# Reshaping a nanobody against KapB

The target was the sporulation phosphorelay system protein KapB.

Target sequence: MHVEFIQAKYKTGVYIGELLEKRESEQKGLMKVLAVVKHPTQGDLHQPKQSDVAYFHQRKALAEFEKTWVPLATVTLYKGEVPSYKDSLKTAWQEKYDQLSTKQTPFAQLSIQHLKELRTEYGI

Starting nanobody, numbered sequentially along the chain: QLQLVESGGGLVQAGGSMRLSCAASRNITLYSLGWHRQAPGKQRELVAKISGTSTDYADSVKGRFTISRDNTKNTVYLQMNSLKVEDTAVYYCAAQFLNSSLPYWGQGTQVTVSS

In silico complex, binder last:
């Protein structure tokens, strides 16, 4: 079986998925999400790592089997076992939480608040 | 923080065997796990790595060392057989989540092989 899995970035999150379609003219690929590698960074995409912005956005990881367009530049071949979505989400969430927990900045504190709310929403 | 604690090191005669253990503070199922070693005056080197069911070994230890893990106990092991004096080093456990940029490291355990 030649099912090829990819790793790709969507905004600040990183995912494992299936590449369903490529549009070379637009330099994007359609990815079906299978696992979370890196949980999205919280806050404003235009003012990253800042807490005193007009809107500090809560950013959910893409859902299991969600199809989204990702930049082909971020796509690499993934060789390995694909973990269950739920386990990968829990671990990716924990990794982000741990990274922020070593910091004492207002951005880190707000990000942790949002991550805790997301943990409840994800049921993990 | 994921914390890793090695145990099982000590003094052993050449030709002997030893098993190292590394206990993790939380579930390691999705982690790539490895053992590294550092001899005095040398750079730290990869000894063995396990990712899922795939294993990889340094040439100097192939056929003598075996990495394994028990995900229900959050523990990774290194079985070392036919030990040689040149295996003397501090052995470190490492864990990395999928393709994240930096691994977590244990504090190390000394292995000394005497002739």
């Amino acid at each position: 079986m030649h099912v090829e899995f990819i790793q790709a970035k969507y905004k600040t999150g990183v995912y494992i998925g299936e590449l369903l379609e490529k549009r070379e003219s637009e330099q994007k690929g359609l990815m079906k999400v299978l696992a979370v590698v890196k949980h999205p960074t919280q806050g404003d995409l235009h003012q990253p790592k800042q807490s005193d912005v007009a809107y500090f956005h809560q950013r959910k990881a893409l859902a299991e089997f969600e199809k989204t367009w990702v930049p082909l530049a971020t796509v690499t071949l993934y060789k390995g076992e694909v973990p269950s979505y739920k386990d990968s989400l829990k671990t990716a969430w924990q990794e982000k939480y741990d990274q922020l927990s070593t910091k004492q900045t207002p951005f880190a504190q707000l990000s942790i608040q949002h991550l805790k709310e997301l943990r409840t929403e994800y049921g993990i | 923080q994921l914390q890793l604690v090695e145990s099982g090191g000590g003094l052993v005669q050449a030709g002997g065997s030893m098993r190292l253990s590394c206990a993790a503070s939380r579930n390691i199922t999705l982690y790539s796990l490895g053992w590294h070693r550092q001899a005095p005056g040398k750079q730290r080197e990869l000894v063995a790595k396990i990712s899922g069911t795939s294993t990889d070994y340094a040439d100097s230890v192939k056929g003598r060392f075996t990495i394994s893990r028990d995900n229900t106990k959050n523990t990774v092991y290194l079985q070392m057989n036919s030990l040689k004096v040149e295996d003397t080093a501090v052995y470190y456990c490492a864990a990395q989540f999928l393709n994240s940029s930096l691994p977590y490291w244990g504090q190390g355990t000394q292995v000394t092989v005497s002739s």

All structures and outcomes below are computed predictions, and none was measured in a laboratory.

## CDR1 and CDR3 near target V37 and E95

The first variant carried F97L in the binder's CDR3. The starting design could not be placed reliably on KapB, so the contacts of F97 were unknown. Once the binder took on F97L, its predicted engagement with the target was enhanced, and the replacement was kept. L97 rested against target V37 and E95, where a smaller, more flexible side chain may have fitted more easily than phenylalanine.

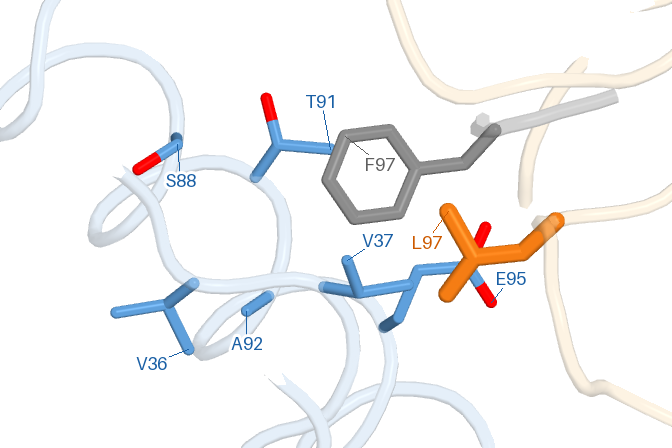
F97L near target V37 and E95, with the old side chain in gray, the new one in orange and target residues in blue. Dashes in these pictures mark polar contacts in a single prediction; some don't hold up in repeat predictions, and the text doesn't count them.

L30F changed a CDR1 leucine that lay against target V37, Y78 and P83. It was expected to lower affinity relative to the best design so far and was set aside. The variant had no dependable placement, perhaps because the rigid ring crowded this largely nonpolar patch.

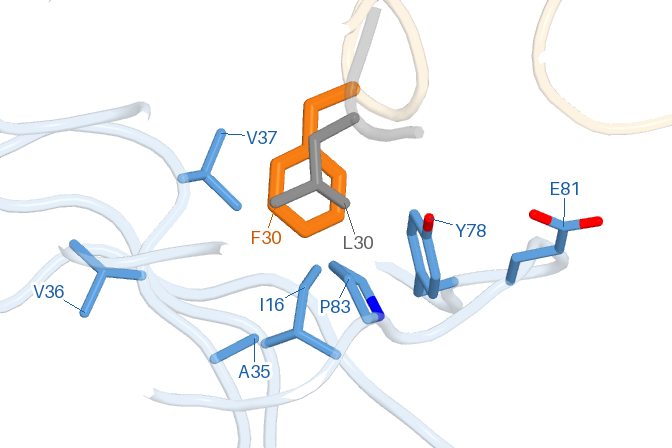
L30F beside target V37, Y78 and P83.

Y104R replaced a CDR3 tyrosine that touched target E95 and hydrogen-bonded to it. What it did, in essence, was boost predicted binding, and it joined F97L. R104 made no persistent target contact, so direct contacts did not explain the gain. A positive charge may have suited the acidic helix nearby.

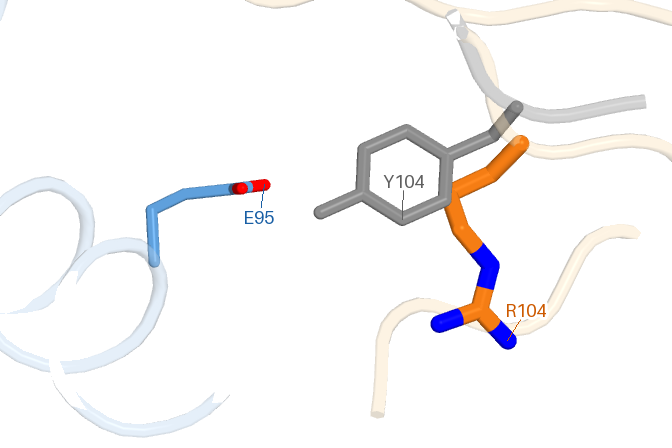
Y104R with target E95.

## Loop residues around target K38 and Y78

L98I altered a CDR3 leucine that leaned on target Y78. The modelled interaction kept roughly the strength of the best design so far, and L98 stayed. Isoleucine reached target V37 as well as Y78, and binder N99 gained hydrogen bonds to target K38. Binder T53, however, lost its backbone hydrogen bond with target K79, so gains and losses may have cancelled.

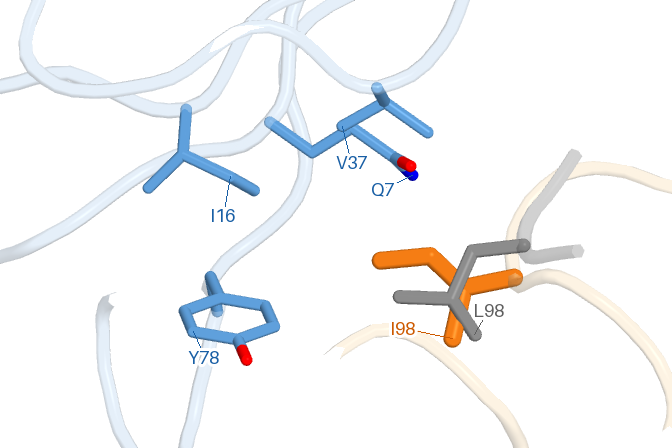
L98I among target I16, V37 and Y78.

The next variant combined Y31T, L98G and S100L. Binder Y31 had lain against target T91 and E95, hydrogen-bonding to the latter, while L98 met target Y78 and S100 grazed target K38. With these replacements, recognition was predicted to deteriorate sharply, and none was kept. No reliable complex emerged. Removing the ring and the leucine side chain probably cost packing, although the separate effects could not be distinguished.

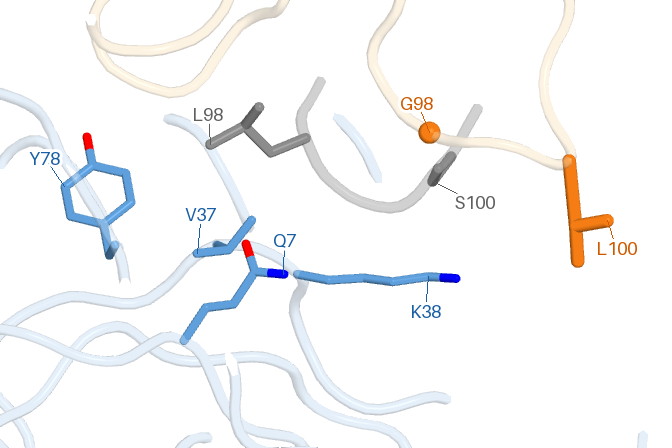
L98G and S100L laid onto the earlier design's pose, near target V37, K38 and Y78.

P103I changed a CDR3 proline with no lasting target contact. With isoleucine there, predicted engagement was essentially preserved, and the variant was not adopted. I103 also stayed clear of the target. A new backbone hydrogen bond from binder N99 to target K38 may have offset the loss of that between binder T53 and target K79.

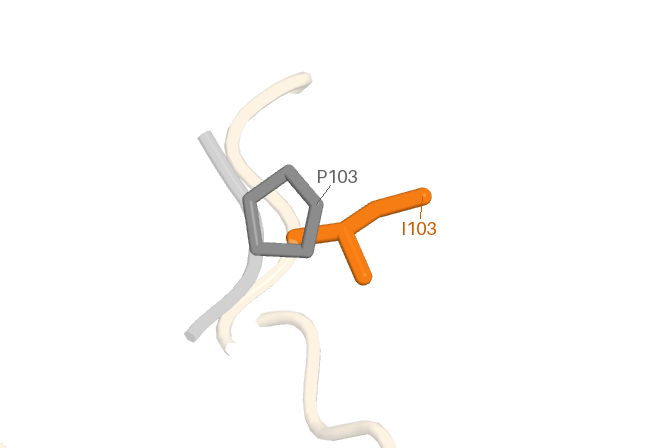
P103I, with no target residue close enough to be drawn.

## The helical face from target D87 to D98

R26F, L97Y and P103I were then made together. Binder R26 had touched target Q94 and formed salt bridges with E95 and D98. L97 sat against target V37 and E95, and P103 had no regular partner. The combination was expected to raise affinity greatly, and all three replacements were carried forward.

The nanobody shifted on KapB. Y97 retained the leucine's contacts and added a hydrogen bond to the backbone of target V37, while F26 only brushed target T91. Binder N27 gained a hydrogen bond to target D87, and binder L2 met target Q94. Binder Q1, L30 and T53 lost their respective contacts with target D98, Y78 and K79. The tyrosine hydroxyl, which phenylalanine and leucine both lack, may have anchored the new arrangement, but no single replacement could be credited.

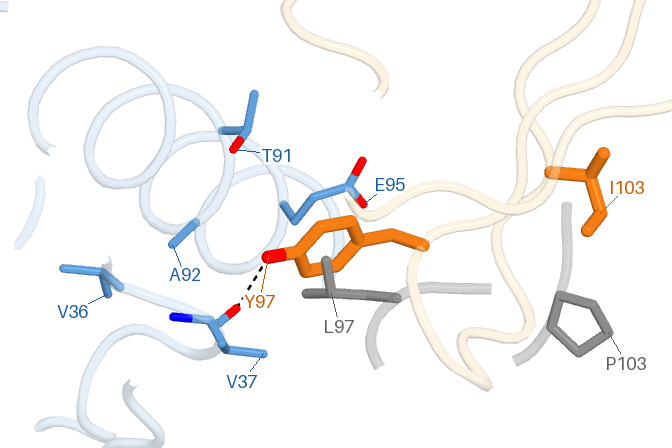
L97Y and P103I, with target V37, T91 and E95.

N27S, T29R and Y31R all fell in CDR1. N27 had hydrogen-bonded to target D87, T29 had touched target E81 and P83, and Y31 had engaged target T91 and E95. Their effect was to reduce predicted binding severely, and they were dropped. The binder had no convincing position despite the acidic residues available to its arginines, suggesting that charge could not substitute for fit.

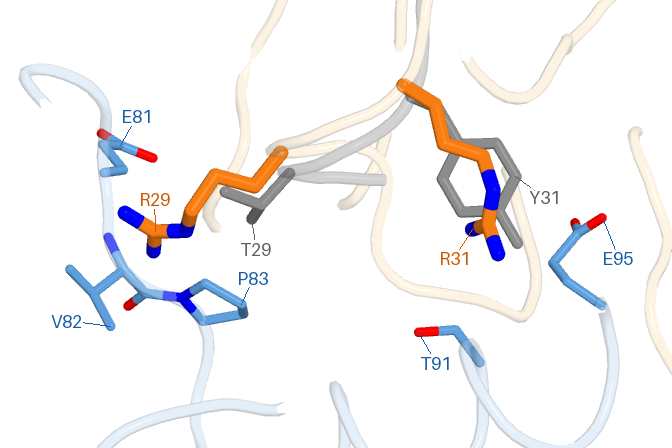
T29R and Y31R laid onto the earlier design's pose, near target E81, P83, T91 and E95.

N27H, Y31R and Y97H replaced the side chains that hydrogen-bonded to target D87, E95 and the V37 backbone, respectively. The modelled interaction lost much of its strength against the best design so far, which was retained. No trustworthy contacts could be assigned. The new residues could all form hydrogen bonds, but their different lengths and shapes probably misplaced the polar groups.

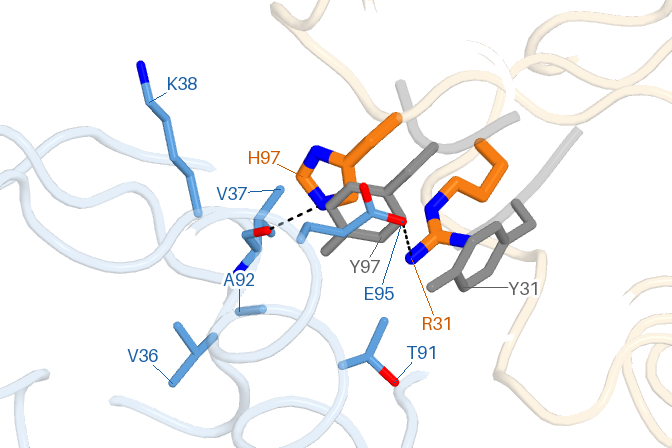
Y97H and Y31R near target V37, T91 and E95.

Y97K, L102Y and R104T altered CDR3. Y97 had contacted target V37 and E95, L102 had rested on target D98, and R104 by now formed salt bridges with target E95 and D98. Recognition was predicted to deteriorate greatly, and the set was discarded. The binding orientation became uncertain, plausibly through loss of the ring at position 97, the salt bridges, or both.

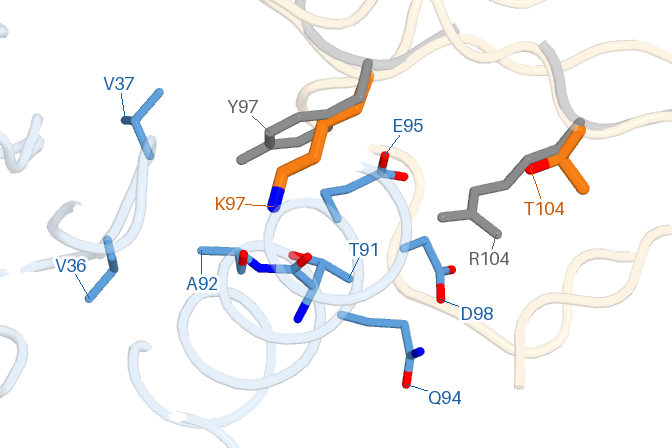
Y97K and R104T laid onto the earlier design's pose, near target V37, E95 and D98.

## The surface around target V37 and P83

Another variant brought together N27F, L30I and L98F. N27 had bonded to target D87, L30 had touched target V37 and P83, and L98 now lay against target V37 and K38. When the binder took on these replacements, predicted engagement was badly impaired, so they were not kept. It could no longer be positioned with confidence. A lost hydrogen bond or crowding by the new rings may have been responsible.

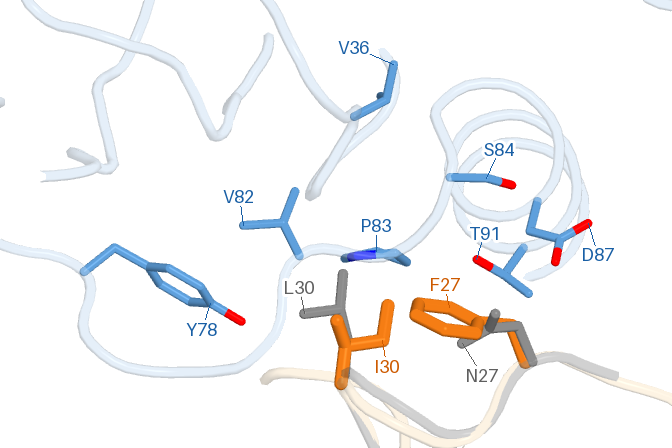
N27F and L30I laid onto the earlier design's pose, near target Y78, P83 and D87.

T29S removed a methyl group from the threonine touching target E81 and P83. It was expected to lower affinity, and T29 remained. Serine reached P83 but not E81, and although binder L30 regained target Y78, this apparently did not make up for the methyl group's packing.

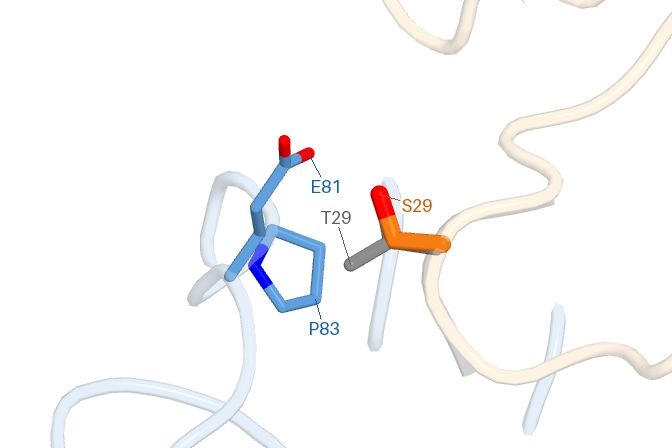
T29S beside target E81 and P83.

Y97V replaced the tyrosine that lay against target V37 and E95 and bonded to the V37 backbone. What it did was reduce predicted binding, so Y97 stayed. Valine touched only E95, and binder Y31 lost target T91. New contacts from binder L2, L30 and L98 did not compensate, which suggested that the tyrosine's reach and hydroxyl mattered.

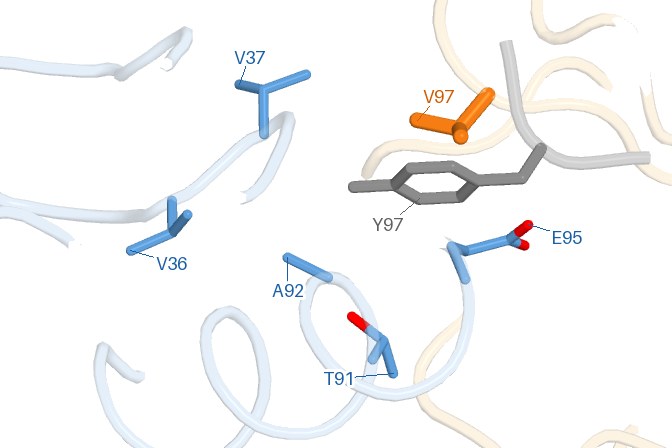
Y97V near target V37, T91 and E95.

## Acidic residues along the target's loop and helix

Y31N, L102R and R104E came next. Y31 had met target T91 and E95, L102 had touched target D98, and R104 had paired with both acids. The computed interaction was far weaker than that of the best design so far, and the variant was rejected. It had no well-defined docking position. Binder E104 may have repelled the target's carboxylates, though either other replacement could also have contributed.

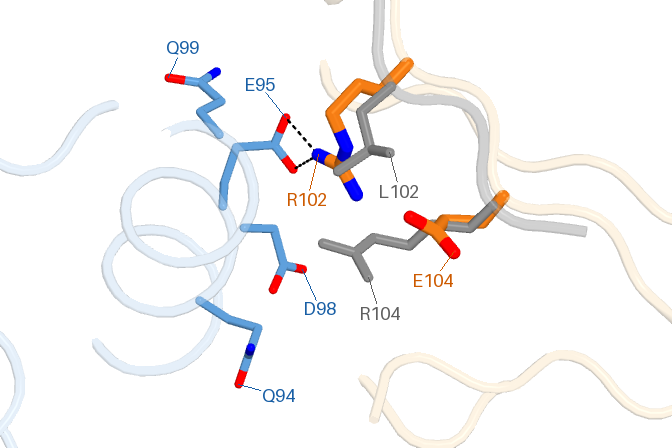
L102R and R104E near target Q94, E95 and D98.

T29N, G52D and I103V spanned all three CDRs. T29 had rested against target E81 and P83, whereas G52 and I103 lacked stable target contacts. Recognition was predicted to deteriorate steeply, and none was adopted. Without a reliable complex, the cause was unclear. Asparagine may have fitted poorly, or aspartate may have strained CDR2 or repelled target E81.

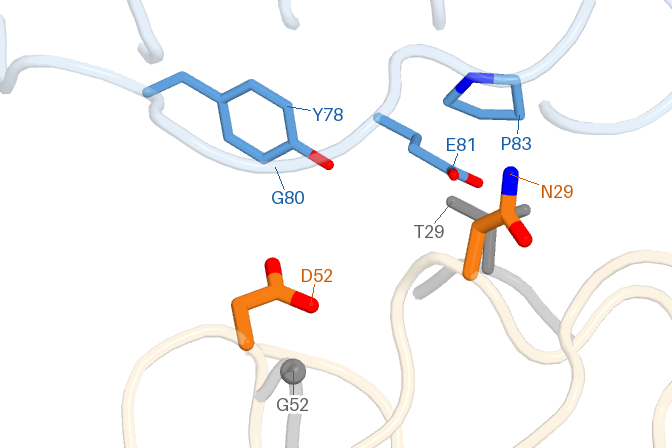
T29N and G52D near target Y78, E81 and P83.

N27L, Y31F and L102F replaced the binder's hydrogen-bond partners for target D87 and E95, along with the leucine on target D98. Predicted engagement was heavily impaired, and the best design so far stood. L27 touched target P83 and D87, and F31 still met target T91 and E95, but both hydrogen bonds were gone. F102 only skimmed target E95, D98 and Q99, and binder L98 lost target K38. Nonpolar contact seemed a poor substitute beside these carboxylates, although no replacement was tested alone.

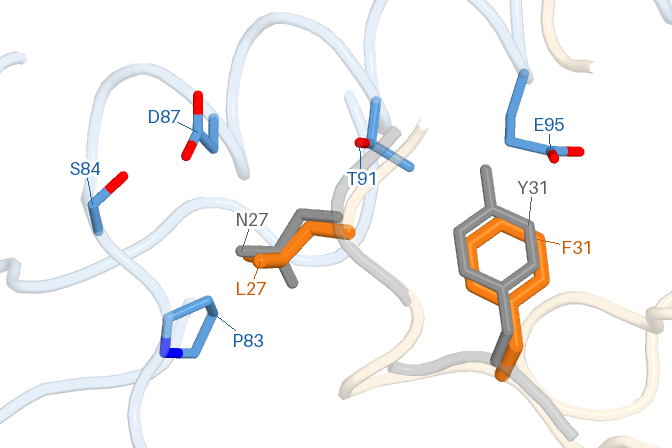
N27L and Y31F near target P83, D87, T91 and E95.

## The interface as a whole

The best design overall carried R26F, F97Y (by way of leucine), P103I and Y104R, and was predicted to bind far better than the starting nanobody.

Final sequence: QLQLVESGGGLVQAGGSMRLSCAASFNITLYSLGWHRQAPGKQRELVAKISGTSTDYADSVKGRFTISRDNTKNTVYLQMNSLKVEDTAVYYCAAQYLNSSLIRWGQGTQVTVSS

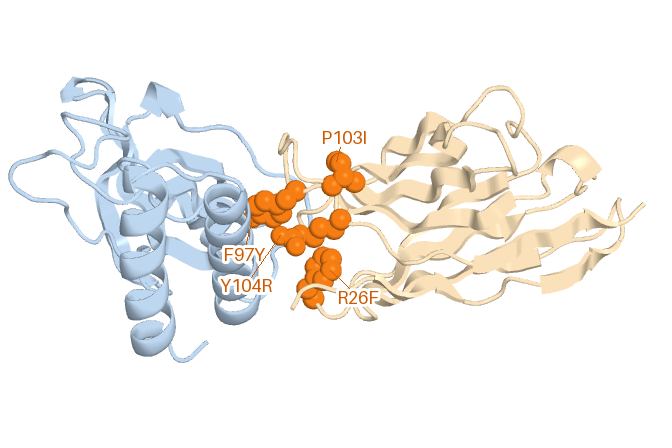
The final complex, with the target in pale blue, the binder in pale orange and side chains that differ from the start as orange spheres.

The predictions favored a binder that covered target V37 and P83 with nonpolar groups and offered polar partners to the acidic helix. Single replacements gave the clearest support: tyrosine at binder position 97 to reach the target V37 backbone, threonine at 29 against target E81 and P83, leucine over phenylalanine at 30, and arginine at 104, which ultimately paired with target E95 and D98.

Combined replacements suggested, less firmly, keeping binder N27 and Y31 as hydrogen-bond partners for target D87 and E95, and leucines at binder positions 98 and 102. The predictions disfavored trimming binder T29 or Y97, enlarging L30, and combinations that stripped the CDR1 hydrogen bonds or put negative charge beside the target's acidic residues.